# Changes to an antibody Fv against a Myxococcota SgcJ/EcaC family oxidoreductase

Target sequence: MASSASQAGAEDTTTPSTDEKAIRDLVEAWAQAVRDGDMDGVLAHHTMDVVMFDVPLPLQRTGLAAYRAAWEPFLSGGPHRGFTLGELSITAGGAAAFCHALVRVGDENDFAVRLTLGLVKARGRWLIAHEHHSAPLAEG

Starting Fv: VH: EVQLVESGGGVVQPGRSLRLSCAASGFTSNLFSMHWVRQAPGRGLEWVAVIIILWNQIHYVDSVKGRFTISRDNSKNTLYLQMNSLRAEDTAVYFCASSSYSRPDAMLYWGQGTLVTVSS VL: DIQMTQSPSSLSASVGDRVTITCRASQSILLGLNWYQQKPGKAPNLLIFAASRLQSGVPSRFSGSGSGTEFTLTISSLQPEDFAAYYCLQYFDETRTFGQGTRLEIK

Backbone model:
């Protein structure tokens, strides 16, 4: 299987399902870490120089320390068992990928947050380099 | 729309504690943040604290850090302000205010306020 | 901390006058400024958000301008119901800071 599955050109370079599966597993592991309140698991899948855009201020957060600081209040607020990703869509290239999903935070929330991730592959491992949370404005 | 009603104000001695409540009703699923804003008699507005509801992010004005705690009961749509170690300069009308996803950085809905008097 | 300096502290004007109120921030806050009106004994009301955007239901005689550190609220033709206090509020960072307020009195 190693030489057949990695059938060098066909599966590893032209078949996004292998990278798509790896990215899907990574993103679901991240979501599970959020549900579990596992800060180490939330951080483990991000580059050291990650850039995060989020709905609350500030305008952006750069680096794992700032990323951690953004997640600390949310994770400390209690159980997040309803944290789920819907409509996860992954587009993977050889060294870079992006994905997007809708986020439900709890049983009492509709999908109110949009998630976009930018990923890079380094030393055979996918990592999140950019994490963007957004919510639509309601005209009122 | 959204209605906000504060309660829990009163007269207390310095060093004592008081808890304010703000009940939200109406279209509360659209609320983005909730705030406490105070106004001493004859004075201007002073922002006190915020909770960003979904994110559970909390921030305070420096003069109340360590003494005041903002919190929210999502099941009751009620905002709280626990005020410990009260001082005379905390005497004010305390307003509850909220933003919505349409205006996430503006305090759009306001209550009528509740008076806190700290005096010996 | 971001400091907001509002001027003038009080102002008297006649119906029909053009009135201008100024806010200065101690550092750039980009467009992160709102204007509020407060009538005596009432809660504040939002007038202007994002420095220049008029809130729904606010009369068009109110306008806001500025960016960075200098901001202006203008009432183009003062009406009797505009007798109130006016406050700017910065929301550039995670905290909020009101200006000291301007009390507008009708002559």

The site on this oxidoreductase centred on a largely hydrophobic loop, target residues D54 to L57. In the starting model, VH F32 lay against target V55, VH I52 and Q57 against target P56, and VL E94 against target L57. VH W55 covered target D54, V55, P56 and V113, with a hydrogen bond to target D54 and a backbone-to-backbone bond to target F74. VH N56 bonded to the backbone of target P73 in a helix, VH L54 met target V105, and CDR-H3 ran along the target's C-terminal tail.

Residues are numbered sequentially along each chain, without an antibody numbering scheme. All structures and binding effects were computed, and none was measured experimentally. A script chose the changes, and each trial was compared with the best design up to that point, called the parent sequence.

## Trial 1: VH I52P, VH L54I and VL E94Y

According to the prediction, the variant with VH I52P, VH L54I and VL E94Y bound the target worse than the parent sequence. The original residues had rested on target P56, V105 and L57, respectively, but the variant could not be placed reliably. Proline restricts the backbone and may have distorted CDR-H2, although the three effects could not be separated. The changes were dropped.

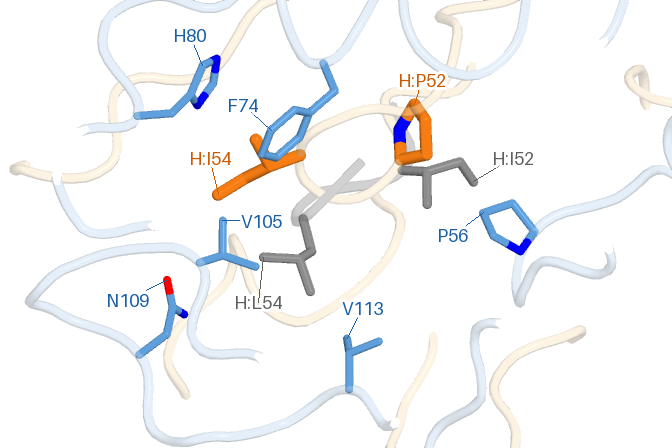
VH L54I and I52P overlaid on the earlier pose near target P56, V105 and V113, with old side chains gray, new ones orange and target residues blue. Here and below, any dashes link polar atoms that lie close in one sampled model; the description keeps to bonds found in a majority of the models.

## Trial 2: VH L54V, VH P104I and VL D93Y

Introducing VH L54V, VH P104I and VL D93Y lowered predicted binding. VH L54 had contacted target V105, VH P104 had met target L137, and VL D93 had only grazed target L57. The variant's position was uncertain, so the shorter reach of valine in CDR-H2 was just one possible cause. The parent sequence was kept.

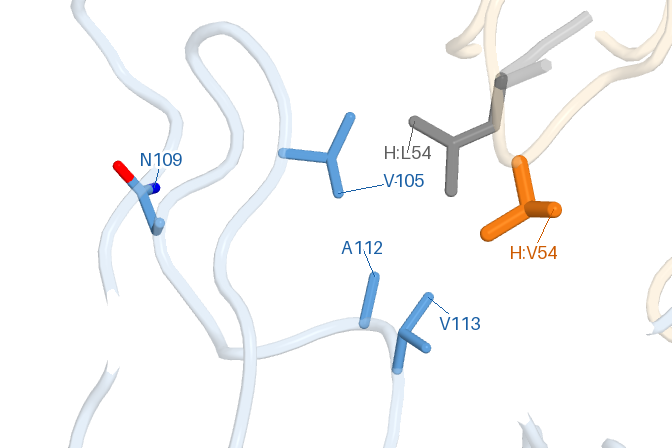
VH L54V near target V105, N109, A112 and V113.

## Trial 3: VH Y101H, VL D93G and VL R96E

Against the target, the variant carrying VH Y101H, VL D93G and VL R96E performed worse than the parent sequence in the model. VH Y101 had lain against target A135, whereas VL D93 made little contact and VL R96 none that persisted. No dependable binding geometry emerged. A more polar ring in CDR-H3 or the charge reversal in CDR-L3 could have contributed, and the set was discarded.

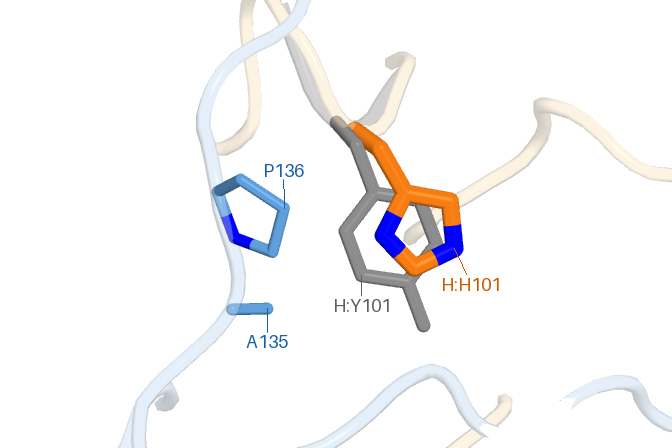
VH Y101H overlaid on the earlier pose beside target A135 and P136.

## Trial 4: VL F92G

The VL F92G variant was predicted to bind far better than the parent sequence. Both phenylalanine and glycine only brushed target L57, so the contacts did not explain the gain. Removing a bulky ring may have relieved crowding or let CDR-L3 adopt a more suitable backbone shape. This variant became the parent sequence.

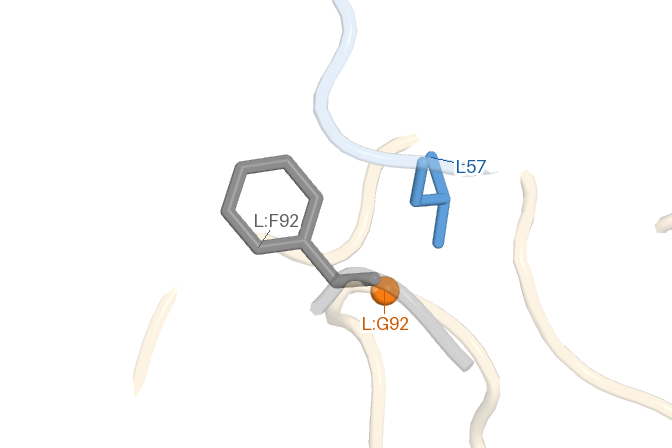
VL F92G beside target L57.

## Trial 5: VH I52R, VH Y101K and VL E94R

Introducing VH I52R, VH Y101K and VL E94R sharply lowered predicted binding. The replaced residues had contacted target P56, A135 and L57, and the model gave no trustworthy placement for their successors. Those target side chains are all nonpolar and offer no counter-charge, which plausibly made them poor neighbours for these cations. None of the changes was retained.

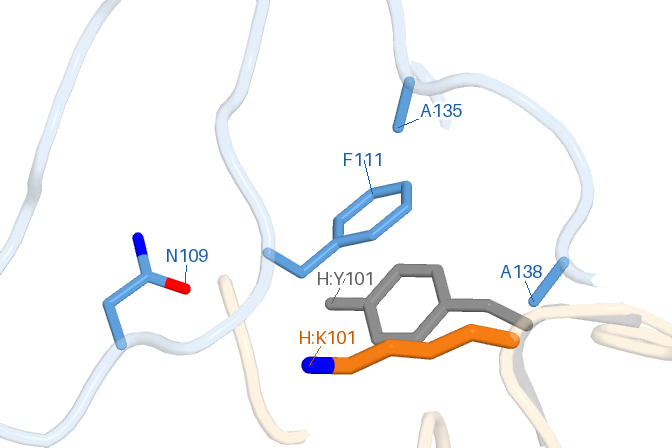
VH Y101K overlaid on the earlier pose near target N109, F111, A135 and A138.

## Trial 6: VH N56W, VH S102R and VL E94F

With VH N56W, VH S102R and VL E94F, the Fv performed far worse than the parent sequence in the computation. VH N56 had touched target P73 and bonded to its backbone, while VH S102 had sat against target A138 and VL E94 against target L57. The variant had no well-defined pose. Every replacement was larger, so crowding was possible at several points, and the parent sequence stood.

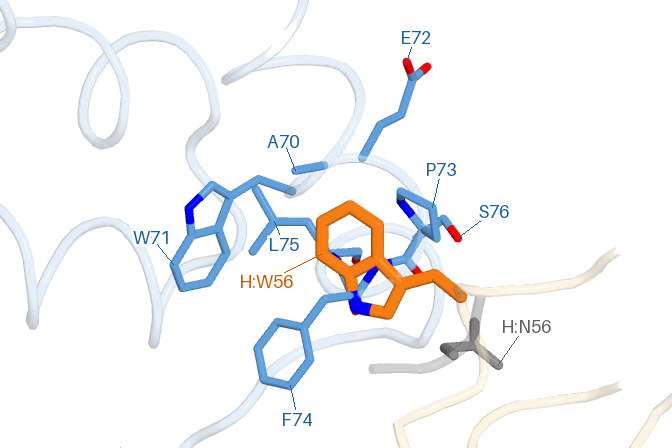
VH N56W overlaid on the earlier pose beside target P73, F74 and neighbouring residues.

## Trial 7: VH N56Q

According to the prediction, VH N56Q alone made binding far worse. Glutamine keeps the amide of asparagine and adds one methylene, yet the Fv could no longer be positioned with confidence. The hydrogen bond to the target P73 backbone probably required the shorter reach of asparagine, a reading that also fitted the result with tryptophan. VH N56 was kept.

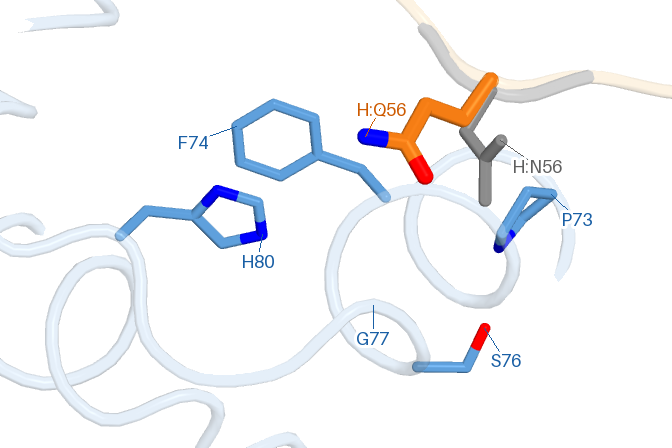
VH N56Q near target P73, F74, S76 and G77.

## Trial 8: VH W55S, VH S102F and VL Y91T

Introducing VH W55S, VH S102F and VL Y91T greatly reduced computed binding. VH W55 had bonded to target D54 and covered target D54 to P56, VH S102 had met target A138, and VL Y91 had skimmed target L57. No reliable complex was obtained. Serine cannot replace the broad surface of an indole, making that loss a likely contributor, though it was not tested alone. The changes were set aside.

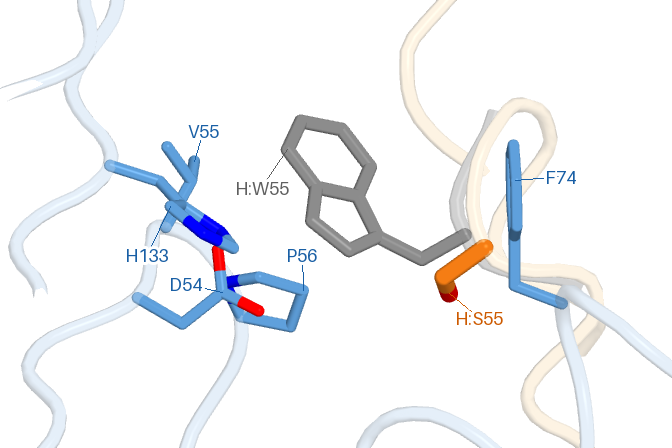
VH W55S overlaid on the earlier pose near target D54, V55, P56, F74 and H133.

## Trial 9: VH S102D, VH P104D and VL D93G

The variant with VH S102D, VH P104D and VL D93G was modelled to perform far worse than the parent sequence. The two VH positions had faced target A138 and L137, while VL D93 had been peripheral. The new placement was unresolved. Aspartates may have been ill suited to a nonpolar stretch followed by acidic target E139, but the VL change could also have mattered. The parent sequence was unchanged.

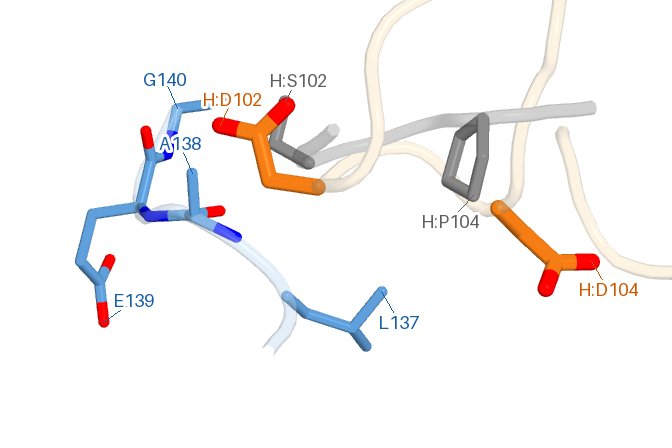
VH P104D and S102D overlaid on the earlier pose along target L137, A138, E139 and G140.

## Trial 10: VH Y101L and VH P104L

According to the prediction, the variant with VH Y101L and VH P104L bound better than the parent sequence. VH L101 exchanged the tyrosine's contact with target A135 for contacts with target V55 and F111, and VH L104 still met target L137. VH L54 and W55 also gained contact with target F111. The pair seemed to improve hydrophobic packing, although neither leucine could be credited separately. Both were carried forward.

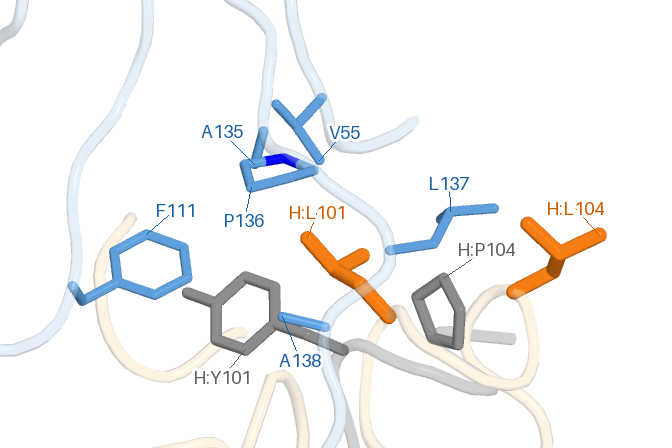
VH Y101L and P104L near target V55, F111, A135 and L137.

## Trial 11: VH S29P, VH N30R and VH L104R

Introducing VH S29P, VH N30R and VH L104R raised predicted binding. VH P29 lost the serine's hydrogen bond to target D110 and made no lasting contact. VH R30 gave up the asparagine's bond to the target E139 backbone, but formed a salt bridge with target E108, bonded to the target D110 backbone and lay against target E108 and A112.

VH R104 kept the contact with target L137, reached target V55 and bonded to the target A135 backbone. Arginine can suit such a spot because its aliphatic stem covers nonpolar groups while its tip donates hydrogen bonds. VH L101 moved from target V55 to A135, VH S102 gained a backbone-to-backbone bond with target A138, and VH W55 lost target F111. All three changes entered the parent sequence.

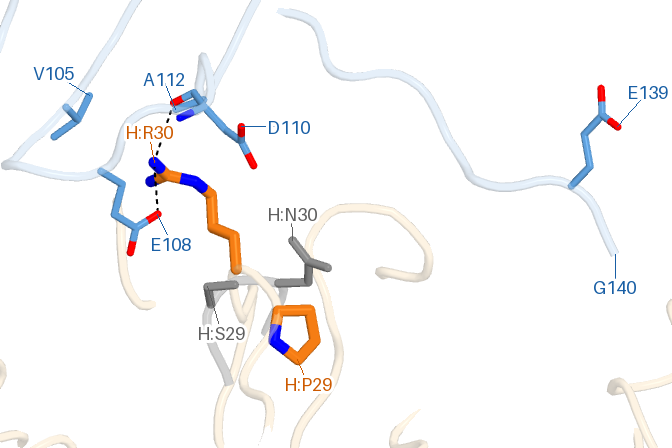
VH N30R and S29P near target E108, D110, A112 and E139.

## Trial 12: VH R30N and VH R104L

Against the target, the variant with VH R30N and VH R104L performed worse than the parent sequence in the model. VH N30 lacked the salt bridge and merely grazed target E139, while VH L104 retained only target L137. VH L101 shifted back from target A135 to V55, and the backbone bonds from VH W55 to target F74 and VH S102 to target A138 disappeared. VH P29 evidently could not sustain the predicted gain alone, and the arginines were kept.

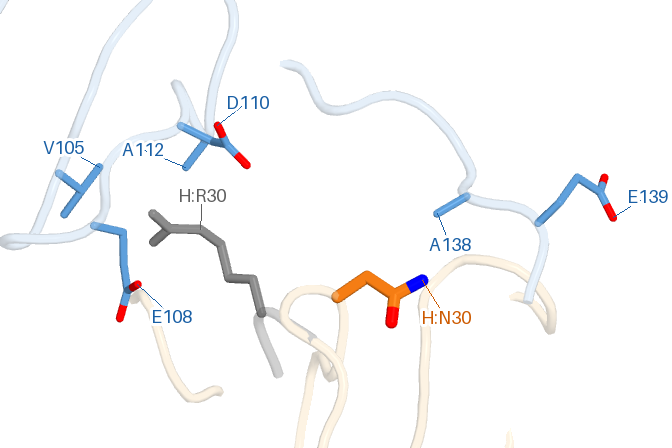
VH R30N near target E108, D110, A112 and E139.

## Trial 13: VH I58K

The VH I58K variant was predicted to bind about as well as the parent sequence. Neither isoleucine nor lysine at this CDR-H2 position made persistent contact with the target, so the added charge apparently found no partner there. The change was not adopted.

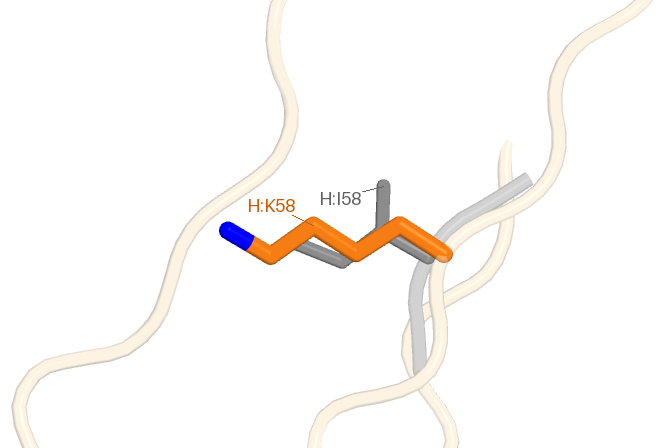
VH I58K, with no target residue close enough to be drawn.

## Trial 14: VH R30N, VH S100R and VH R104L

Introducing VH R30N, VH S100R and VH R104L lowered predicted binding by a large margin. The pose shifted, and VH N30 bonded to target E108 and the target V105 backbone in place of the arginine's interactions. VH R100 reached target A138, where serine had made no stable contact, and VH S102 traded its backbone bond with target A138 for contact with target L137. VH L104 disengaged, and VH F32 lost target V55.

The loss exceeded that in trial 12, suggesting that the bulk of VH R100 displaced the Fv in this background. The variant was discarded.

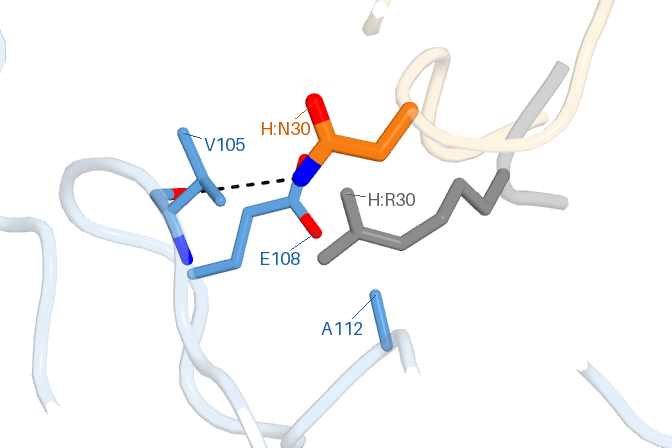
VH R30N near target V105, E108 and A112, with the old binder overlaid on the new pose.

## Trial 15: VH R30N

With VH R30N alone, the Fv performed worse than the parent sequence in the computation. Asparagine held no consistent contact where arginine had engaged target E108, D110 and A112. The backbone bonds from VH W55 to target F74 and VH S102 to target A138 were also lost. Arginine's reach and charge therefore appeared to steady the wider interface, and VH R30 remained.

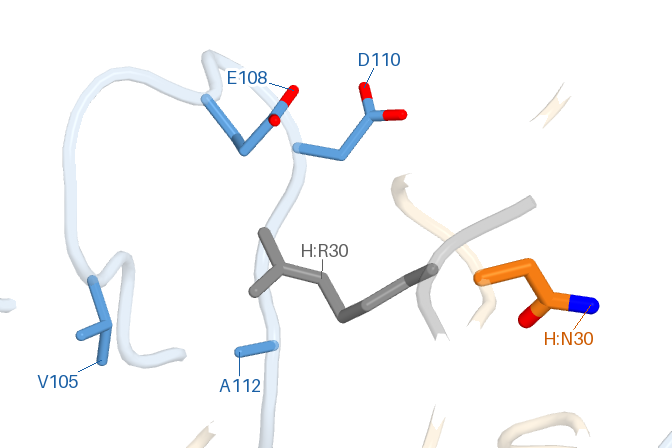
VH R30N near target V105, E108, D110 and A112.

## Trial 16: VH R104L

According to the prediction, the VH R104L variant bound worse than the parent sequence. Leucine still touched target L137 but missed target V55, and its side chain could not bond to the target A135 backbone. VH L101 lost target A135, and VH R30 lost its bond to target D110. Hydrophobic contact alone seemed less effective here than contact combined with a hydrogen bond, and VH R104 was retained.

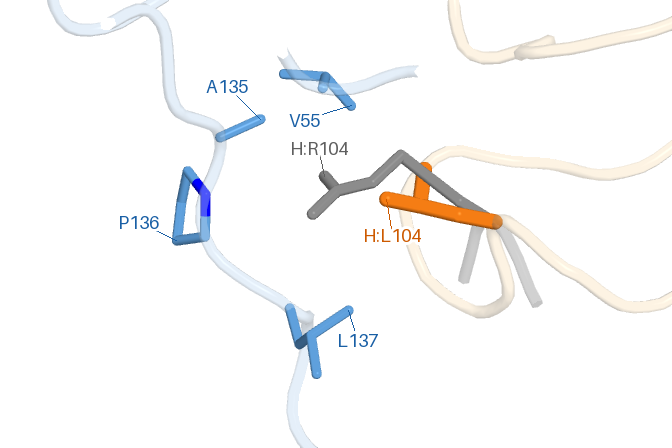
VH R104L near target V55, A135, P136 and L137.

## Trial 17: VH R30N, VH I58K and VH R104L

Introducing VH R30N, VH I58K and VH R104L sharply reduced modelled binding. VH N30 and K58 made no lasting contacts, VH L104 only brushed target V55, and VH L101 lost target A135. The drop was larger than in trial 12, although VH I58K alone had been neutral. The contacts did not show why the lysine would matter here, and the parent sequence was kept.

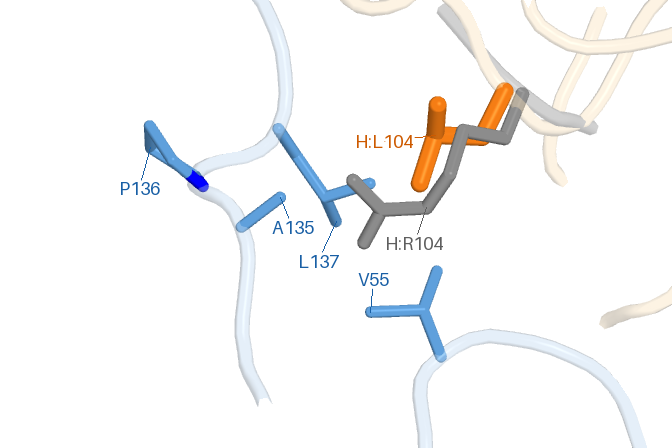
VH R104L beside target V55, A135, P136 and L137.

## The best design

The best design came from trial 11 and differed from the start by VH S29P, N30R, Y101L and P104R, plus VL F92G. Its interface was modelled with confidence, and its predicted binding was far better than that of the starting Fv.

Final Fv: VH: EVQLVESGGGVVQPGRSLRLSCAASGFTPRLFSMHWVRQAPGRGLEWVAVIIILWNQIHYVDSVKGRFTISRDNSKNTLYLQMNSLRAEDTAVYFCASSSLSRRDAMLYWGQGTLVTVSS VL: DIQMTQSPSSLSASVGDRVTITCRASQSILLGLNWYQQKPGKAPNLLIFAASRLQSGVPSRFSGSGSGTEFTLTISSLQPEDFAAYYCLQYGDETRTFGQGTRLEIK

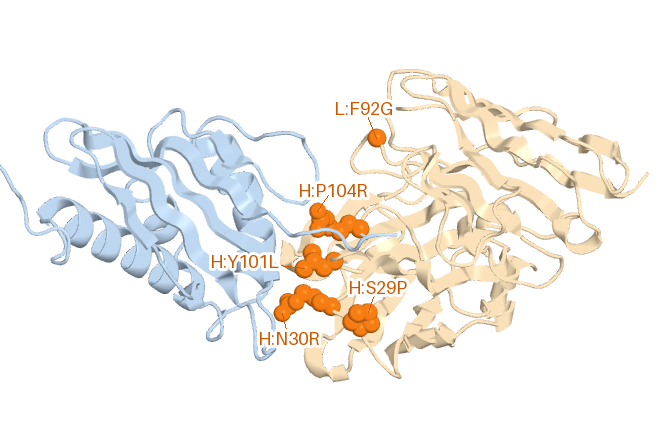
The whole final complex, with the target pale blue, the binder pale orange and side chains that differ from the start shown as orange spheres.

## What the predictions favored at this site

The predictions favored nonpolar cover over target V55, P56, V105 and V113, supplied by VH F32, I52, L54 and W55, with the tryptophan also bonding to target D54 and F74. VH Q57 and VL E94 added contact with target P56 and L57. These roles rested on modelled contacts, since none of these residues was changed alone.

Single changes gave firmer support for a short amide at VH 56 facing the target P73 backbone, a long cation at VH 30 reaching target E108, and an arginine at VH 104 spanning target V55 and L137 while bonding to target A135. Glycine was strongly favored over phenylalanine at VL 92 despite making little contact. Leucine at VH 101 and serine at VH 102 fitted along the target's tail, though neither was isolated.

The clearest things to avoid were lengthening VH N56 and giving up either arginine. With less certainty, the predictions also disfavored shrinking VH W55, adding bulk at VH 100 or 102, placing acids along the target's tail, and setting cations against nonpolar target residues without a polar partner.